Researcher: The target is a DinB-like domain-containing protein from a Thorarchaeota archaeon.

Target sequence: MQEPLLEMVRIALSGRHIHINPVHALEGIDADQAAAVPVDGVHSCWHLLHHTVFWQDLMLEALRGKTVGWPETNSVSWPAPREKCDARVWSDLVGRFRDGVAEAKTLAESVDAKTALPGWPKVTASGAFMILAQHNAYHIGEIVVMRQVLGFWPPPGKSQTFF

Starting minibinder sequence: GIEAELRRLFAEIFSEVDFDDPEELREFKEVDRFYISYQLALLKEKILAAASGEPFEPSSPLPTFERFLRPLSKSFLRRIRRRRRS

Predicted structure:
């Protein structure tokens, strides 16, 4: 993908000039904080990141030019009722999110904007990058709200006004 | 509800954006930013109401539709408006 479109995708993935970088928004969360909810019926940071990474992985498969096994229902993208969030599970999700964003930026450099995606036939590469960026920004924003409500925002060394 | 109408309008804008046009992507990013900010503010209100045991009563969204469309060019807006009429 060539400039200036490549720069727009980079901005969308990083939040530069608009909101906190989605990767930075996760700093300083431990597993107990990640699993916490303020009230019944809302998703924890853990639920939100699990869901985010689930869809990011599938969209990255499509952007790599692979066939994608899209699930029939959205419900499979959330943790199963018996799953638990310990430090290892949480750290793995954070790493997968970070590495997936970095890969998206790298793919954007080499993939043509109008490239058709065999695994996602109704969406071109540029559309897929923007869907990925929007989906990440939305759910990371929900995590920021959750951190604020539960009292562990901002991340260490960050200002509360960089929101 | 009005949340559902905003989600539908956002989907229509997304379907009409020309991903090869940097200016339409910038306009869409501004719409996207406003959409996200609105939904996050609403989520915070829902959580706080639930925590206090109060019924959730959202603010009026009418100015939200106008502000939602503000970043879009006249050409882009005409495509969105034709779609909504059909």
């Amino acid at each position: 993908m060539q400039e200036p479109l490549l720069e727009m995708v980079r901005i969308a993935l990083s939040g530069r000039h608009i909101h906190i970088n989605p990767v930075h928004a996760l700093e300083g969360i431990d597993a107990d904080q990640a699993a916490a909810v303020p009230v019944d019926g809302v998703h924890s940071c853990w639920h939100l990141l699990h869901h985010t990474v689930f869809w990011q992985d599938l969209m990255l498969e499509a952007l790599r030019g692979k066939t994608v096994g899209w699930p029939e229902t959205n419900s499979v993208s959330w943790p199963a009722p018996r799953e638990k969030c310990d430090a290892r599970v949480w750290s793995d999700l954070v790493g997968r999110f970070r590495d997936g964003v970095a890969e998206a930026k790298t793919l954007a450099e080499s993939v043509d904007a109008k490239t058709a995606l065999p695994g996602w036939p109704k969406v071109t590469a540029s559309g897929a990058f923007m869907i990925l960026a929007q989906h990440n920004a939305y759910h990371i924003g929900e995590i920021v709200v959750m951190r604020q409500v539960l009292g562990f925002w901002p991340p260490p060394g960050k200002s509360q006004t960089f929101f | 509800g009005i949340e559902a109408e905003l989600r539908r309008l956002f989907a229509e804008i997304f379907s009409e954006v020309d991903f090869d046009d940097p200016e339409e992507l910038r306009e869409f990013k501004e719409v996207d930013r406003f959409y996200i900010s609105y939904q996050l503010a609403l989520l915070k209100e829902k959580i706080l109401a639930a925590a206090s045991g109060e019924p959730f009563e959202p603010s009026s969204p009418l100015p939200t539709f106008e502000r939602f469309l503000r970043p879009l060019s006249k050409s882009f807006l005409r495509r969105i408006r034709r779609r909504r009429r059909s």

Modeller: Every structure and every effect on binding discussed here is computed rather than measured.

Researcher: Is p.Ala50Lys/p.Ala51Arg expected to increase the binder's affinity for the target?

Modeller: Yes, an increase is expected, and this candidate becomes the running best. Both alanines, on the binder's second helix, lie by target Val39, though Ala51 only grazes it. The longer side chains rest against that valine and reach the target's backbone, Lys50 hydrogen-bonding to Asp40 and Arg51 to Val149. Those bonds plausibly help, but the two changes share the credit.

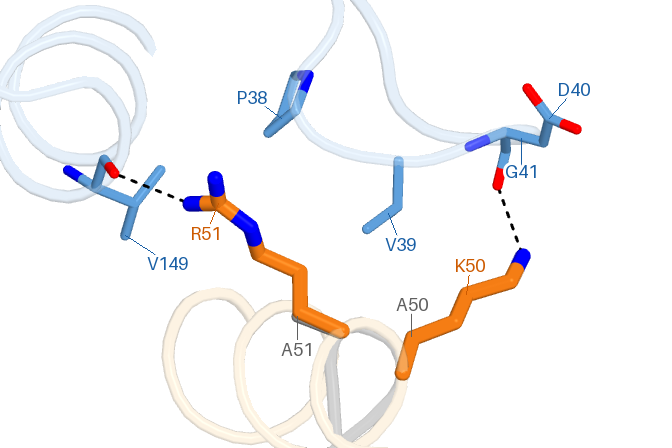
The p.Ala50Lys/p.Ala51Arg changes near target Val39, Asp40 and Val149, with old side chains in gray, new ones in orange and target residues in blue. Throughout, dashed lines are the polar contacts of just the one model drawn; some don't hold up in repeat predictions, and the text doesn't count them.

Researcher: Would p.Phe10Leu be considered an affinity-maturing change?

Modeller: No, it is predicted to erode affinity, so Phe10 stays. From the binder's first helix, the ring just reaches target Gln134, whereas leucine makes no lasting contact. Binder Lys44 also loses its hydrogen bond to target Gln148 and its contact with Val149, so the ring may help position the binder as a whole.

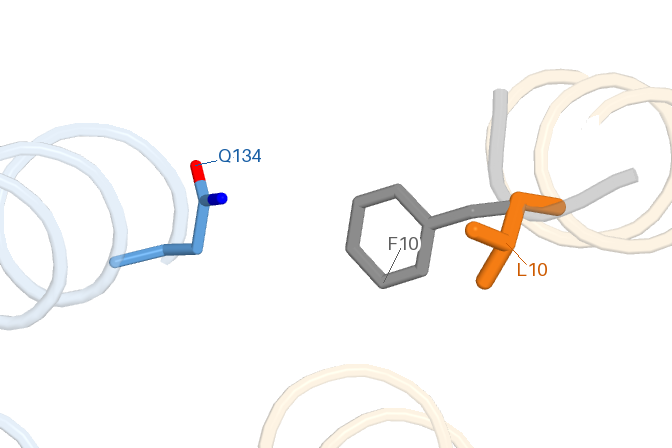
The p.Phe10Leu change beside target Gln134.

Researcher: Would you keep the p.Leu25His/p.Leu43Ile variant or drop it?

Modeller: Either way; predicted binding hardly shifts, and the running best stands. Both positions are on the second helix. His25 keeps target Met130 and trades Met8 for Leu5, while Ile43 keeps Glu142 but gives up Val145 and Met146. New contacts elsewhere, such as binder Lys29 with target Ile18, may offset the losses.

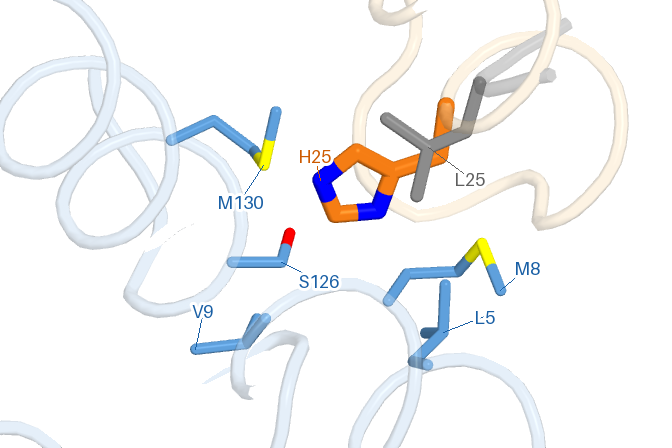
The p.Leu25His change among target Leu5, Met8 and Met130.

Researcher: I need a binder at least as good as the running best. Does p.Pro22Ala clear that bar?

Modeller: Yes, it is predicted to surpass it, and Ala22 is carried forward. Near the start of the second helix, alanine touches target Pro4 just as proline does, and binder Arg51 actually loses its bond to the target's Val149 backbone. The contacts don't explain the gain.

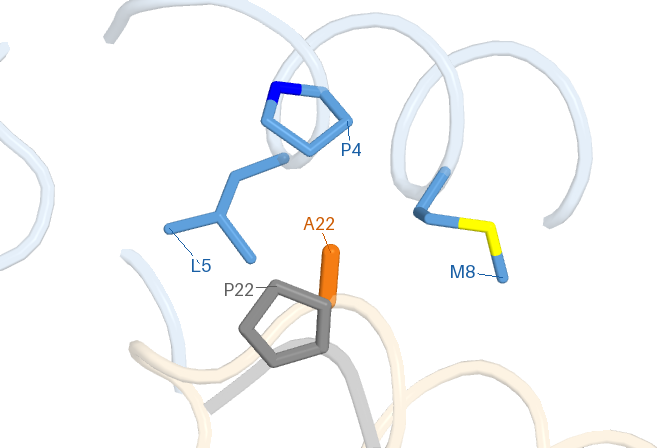
The p.Pro22Ala change near target Pro4, Leu5 and Met8.

Researcher: Could you assess whether p.Asp32Lys makes this a better or a worse binder?

Modeller: A worse one, by prediction, so Asp32 stays. The aspartate, on the second helix, only brushes target Gln134. Lysine lies more fully against it, and binder Arg51 regains its bond to target Val149. Added contact doesn't account for a decline; perhaps the site prefers a short, acidic side chain.

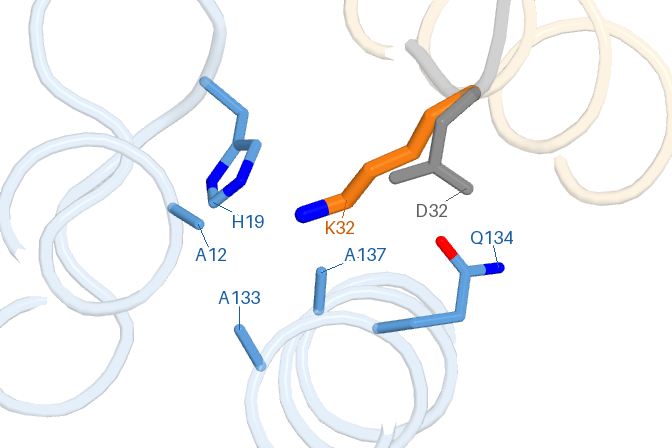
The p.Asp32Lys change near target His19, Gln134 and Ala137.

Researcher: Is p.Arg33Leu expected to increase affinity?

Modeller: No; little change is expected, and Arg33 remains. At this neighbouring position, arginine and leucine both lean on target Ile18. That suggests the contact relies on the hydrocarbon part of the side chain, with the charge adding little.

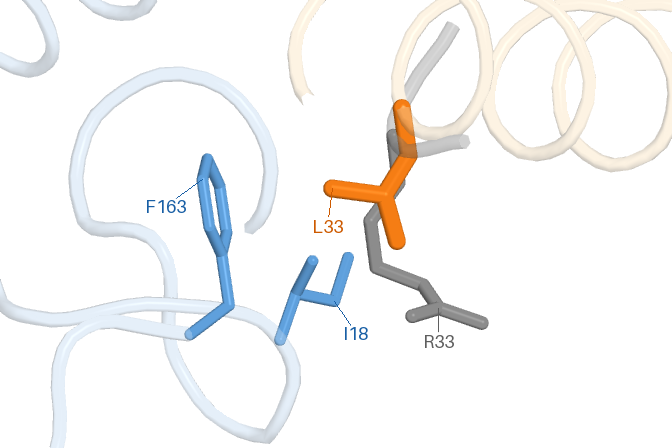
The p.Arg33Leu change beside target Ile18 and Phe163.

Researcher: Would p.Arg51His count as affinity-maturing?

Modeller: No, it sharply erodes predicted affinity, and Arg51 is retained. In the running best, the arginine lies against target Val39 and hydrogen-bonds to the backbone of Pro38. Histidine loses that bond and scarcely reaches the valine, while the link from binder Lys44 to target Gln148 also goes. It is probably too short to present a donor to this loop.

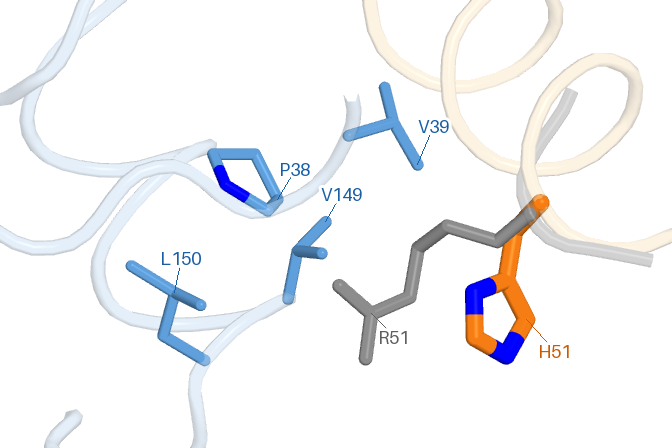
The p.Arg51His change near target Pro38, Val39 and Val149.

Researcher: Would you keep or drop p.Leu40Lys/p.Leu48Val?

Modeller: Either way; modelled binding stays about level, so neither change is adopted. On the second helix, Lys40 keeps leucine's contacts with target Gly141 and Val145 but not Glu142, despite the opposite charges. The shorter Val48 loses touch with target Val149. Binder Tyr35 and Ile36 meanwhile meet target Tyr138 and Ala137, which may compensate.

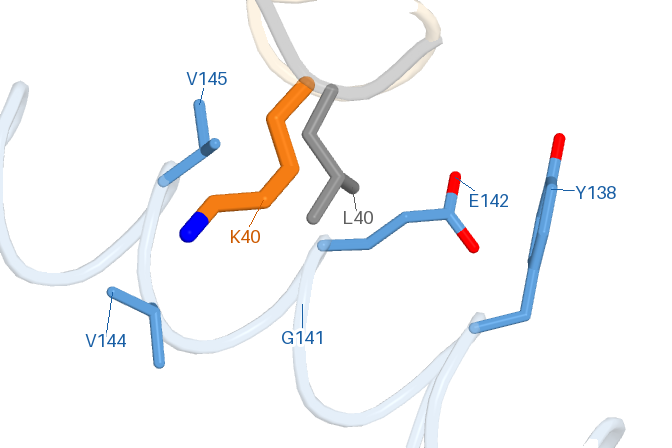
The p.Leu40Lys change facing target Gly141, Glu142 and Val145.

Researcher: Does p.Phe14Ile/p.Leu43Ala at least match the running best?

Modeller: No, it is predicted to fall short and is set aside. Phe14, on the first helix, covers target Ile131, which isoleucine hardly reaches. Leu43 sits against target Glu142 and Val145, and alanine holds neither. Both changes remove hydrophobic bulk, a likely cost, though their shares can't be separated.

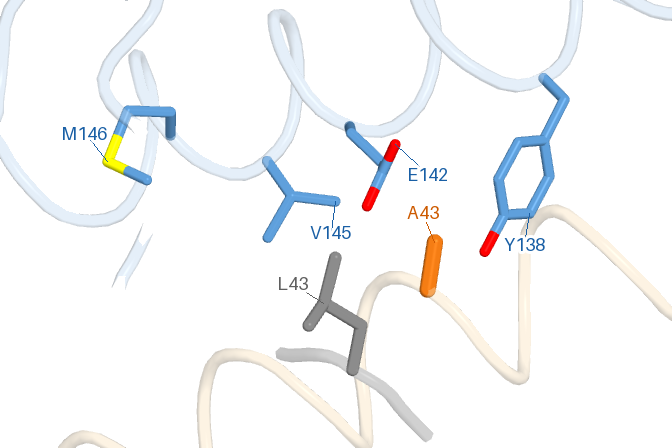
The p.Leu43Ala change opposite target Glu142, Val145 and Met146.

Researcher: Does p.Leu40Asn/p.Lys44Pro give a better or a worse binder?

Modeller: A far worse one in the prediction, and the running best is unchanged. Leu40 contacts target Gly141, Glu142 and Val145, while Lys44 lies along Val145 and bonds to Gln148. The variant can't be placed reliably on the target, so its contacts are unknown. Proline within a helix removes a backbone hydrogen bond and may kink it, but asparagine could contribute too.

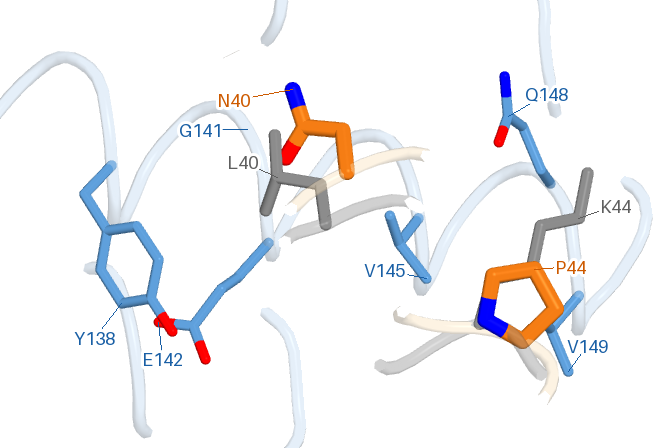
The p.Leu40Asn/p.Lys44Pro variant laid onto the earlier design's pose, near target Gly141, Val145 and Gln148.

Researcher: Is an increase in affinity expected from p.Phe19Leu/p.Leu43Ile?

Modeller: No; a large decrease is expected, and both are discarded. Phe19, in the loop between the binder's first two helices, rests on target Ser126, Gly127 and Met130, and Leu43 on Glu142 and Val145. Again, no dependable binding arrangement emerges. Ile43 is tolerated alongside His25, so suspicion falls on losing the flat ring, although this pairing doesn't isolate it.

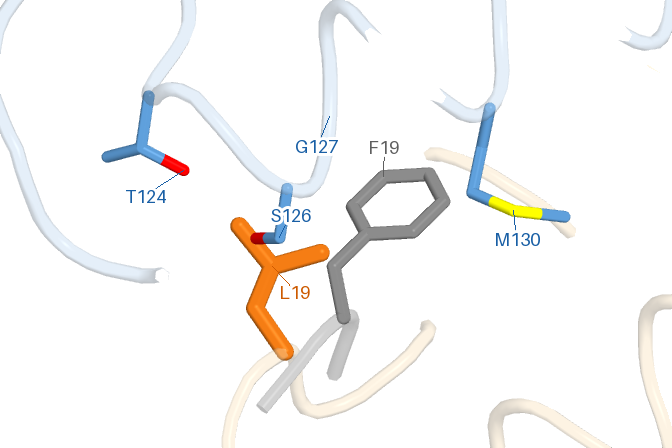
The p.Phe19Leu change laid onto the earlier design's pose, by target Ser126, Gly127 and Met130.

Researcher: Would you call p.Lys44Ser affinity-maturing?

Modeller: No, predicted affinity erodes severely, so Lys44 stays. Lysine lays its carbon chain over target Val145 and offers its amine to Gln148. Serine is probably too short for either job, and the variant has no trustworthy placement. Losing this lysine is thus damaging in the model even without a proline.

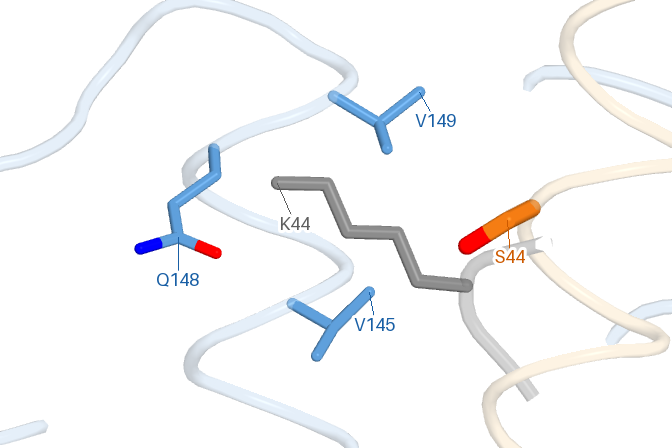
The p.Lys44Ser change near target Val145, Gln148 and Val149.

Researcher: Should I keep p.Lys50Phe or drop it?

Modeller: Drop it; predicted binding suffers badly. Phenylalanine still meets target Val39 but can't reproduce lysine's hydrogen bond to the Asp40 backbone. The binder shifts, and its Ile47 comes away from target Pro38. This loop seems to suit a flexible donor better than a rigid ring.

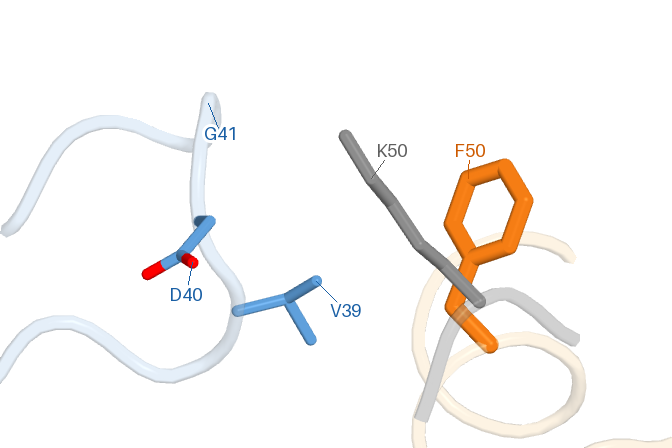
The p.Lys50Phe change beside target Val39, Asp40 and Gly41.

Researcher: With the running best as the bar, does p.Lys29Leu/p.Gln39Glu clear it?

Modeller: Yes, it surpasses it in the prediction and becomes the new running best. On the second helix, Leu29 keeps lysine's contact with target Ala12 and adds Met130, a nonpolar setting that suits leucine. Glu39 settles against target Tyr138, which glutamine only skims. Binder Phe28 and Ile36 also gain target Met130 and Ala137, and Arg51 switches its backbone bond from Pro38 to Val149. Neither change can be credited alone.

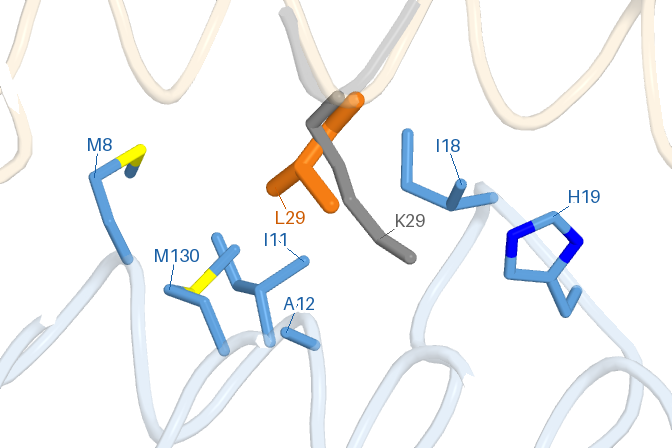
The p.Lys29Leu change among target Ile11, Ala12 and Met130.

Researcher: Is the binder better or worse with p.Leu40Thr?

Modeller: Better, as modelled, and Thr40 is carried forward. Threonine keeps target Gly141 and Val145 and lets go of Glu142. Elsewhere, binder Phe14 and Asp32 gain contact with target Gln134, and Leu29 with Ile11. A smaller side chain may let the helix seat more closely. Shedding Glu142 is unlikely to be the whole reason, since the Lys40 candidate does that without a gain.

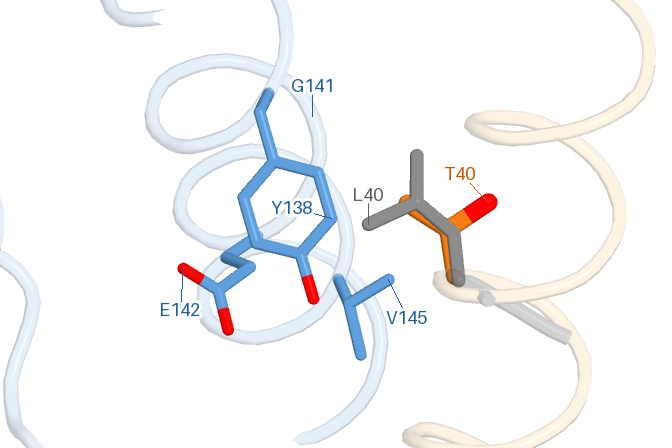
The p.Leu40Thr change facing target Gly141, Glu142 and Val145.

Researcher: Is p.Arg33Lys expected to raise affinity?

Modeller: No; it is expected to stay about the same, and Arg33 remains. Both side chains lie against target His17 and Ile18. Together with the leucine result, this suggests that several side chains with enough hydrocarbon will serve here.

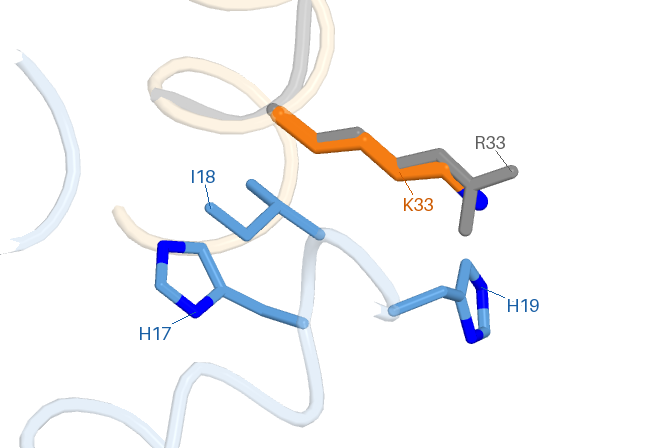
The p.Arg33Lys change beside target His17, Ile18 and His19.

Researcher: Would p.Phe28Leu/p.Asp32Phe mature affinity?

Modeller: No, it is predicted to erode it, so neither is kept. Binder Phe28 covers target Met130 and Gln134, which leucine only just reaches. In the running best, Asp32 hydrogen-bonds to target His17 and Gln134; phenylalanine touches Gln134 and Ala137 but forms neither bond. Binder Leu29 also loses target His17. Either change could be responsible, though the lysine result likewise favors aspartate at 32.

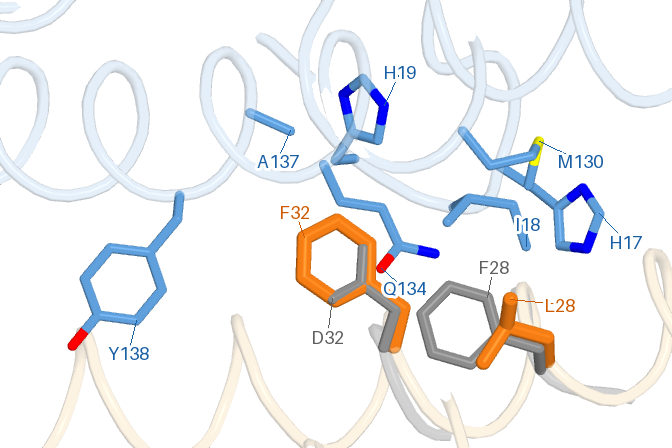
The p.Phe28Leu/p.Asp32Phe changes near target His17, Met130, Gln134 and Ala137.

Researcher: Which design comes out best overall?

Modeller: The one carrying p.Pro22Ala/p.Lys29Leu/p.Gln39Glu/p.Leu40Thr/p.Ala50Lys/p.Ala51Arg. It is predicted to bind far better than the starting design, with a confidently modelled interface.

Final sequence: GIEAELRRLFAEIFSEVDFDDAEELREFLEVDRFYISYETALLKEKILAKRSGEPFEPSSPLPTFERFLRPLSKSFLRRIRRRRRS

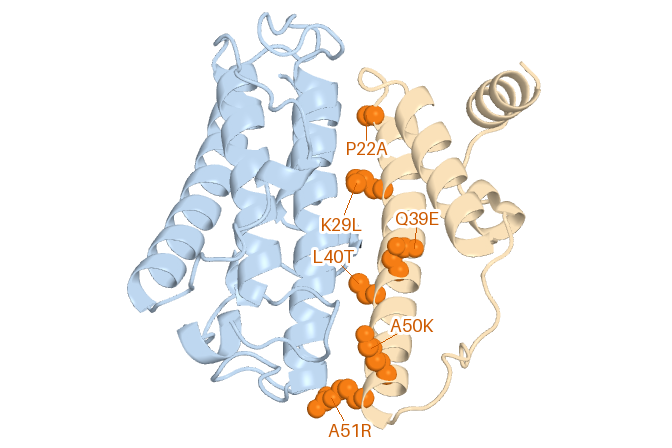
The whole final complex, with the target in pale blue, the binder in pale orange and side chains that differ from the start as orange spheres.

Researcher: What does this target want from a binder?

Modeller: The predictions favor a long helix with hydrophobic contacts along its face and hydrogen bonds at particular sites. Around target Ile11, Ala12 and Ser126 to Gln134, they favor Leu29 and rings at binder positions 10, 14, 19 and 28, although only Phe10 is changed in isolation. Along the middle, they favor hydrogen-bond acceptors: Asp32 for target His17 and Gln134, and Glu39 for Tyr138. Compact Thr40 suits target Gly141 and Val145, with Leu43 and Ile47 covering the surface around Met146.

Further along, long, flexible donors are favored: Lys44 for target Gln148, Lys50 for the Asp40 backbone, and Arg51 for the backbone of Val149 or Pro38. Alanine is preferred to proline at 22 for unclear reasons, while position 33 is permissive.

The predictions argue against shortening 44, putting rings at 50 or 51, placing lysine or phenylalanine at 32, trimming the aromatic side chains, and introducing proline into the middle of the binding helix.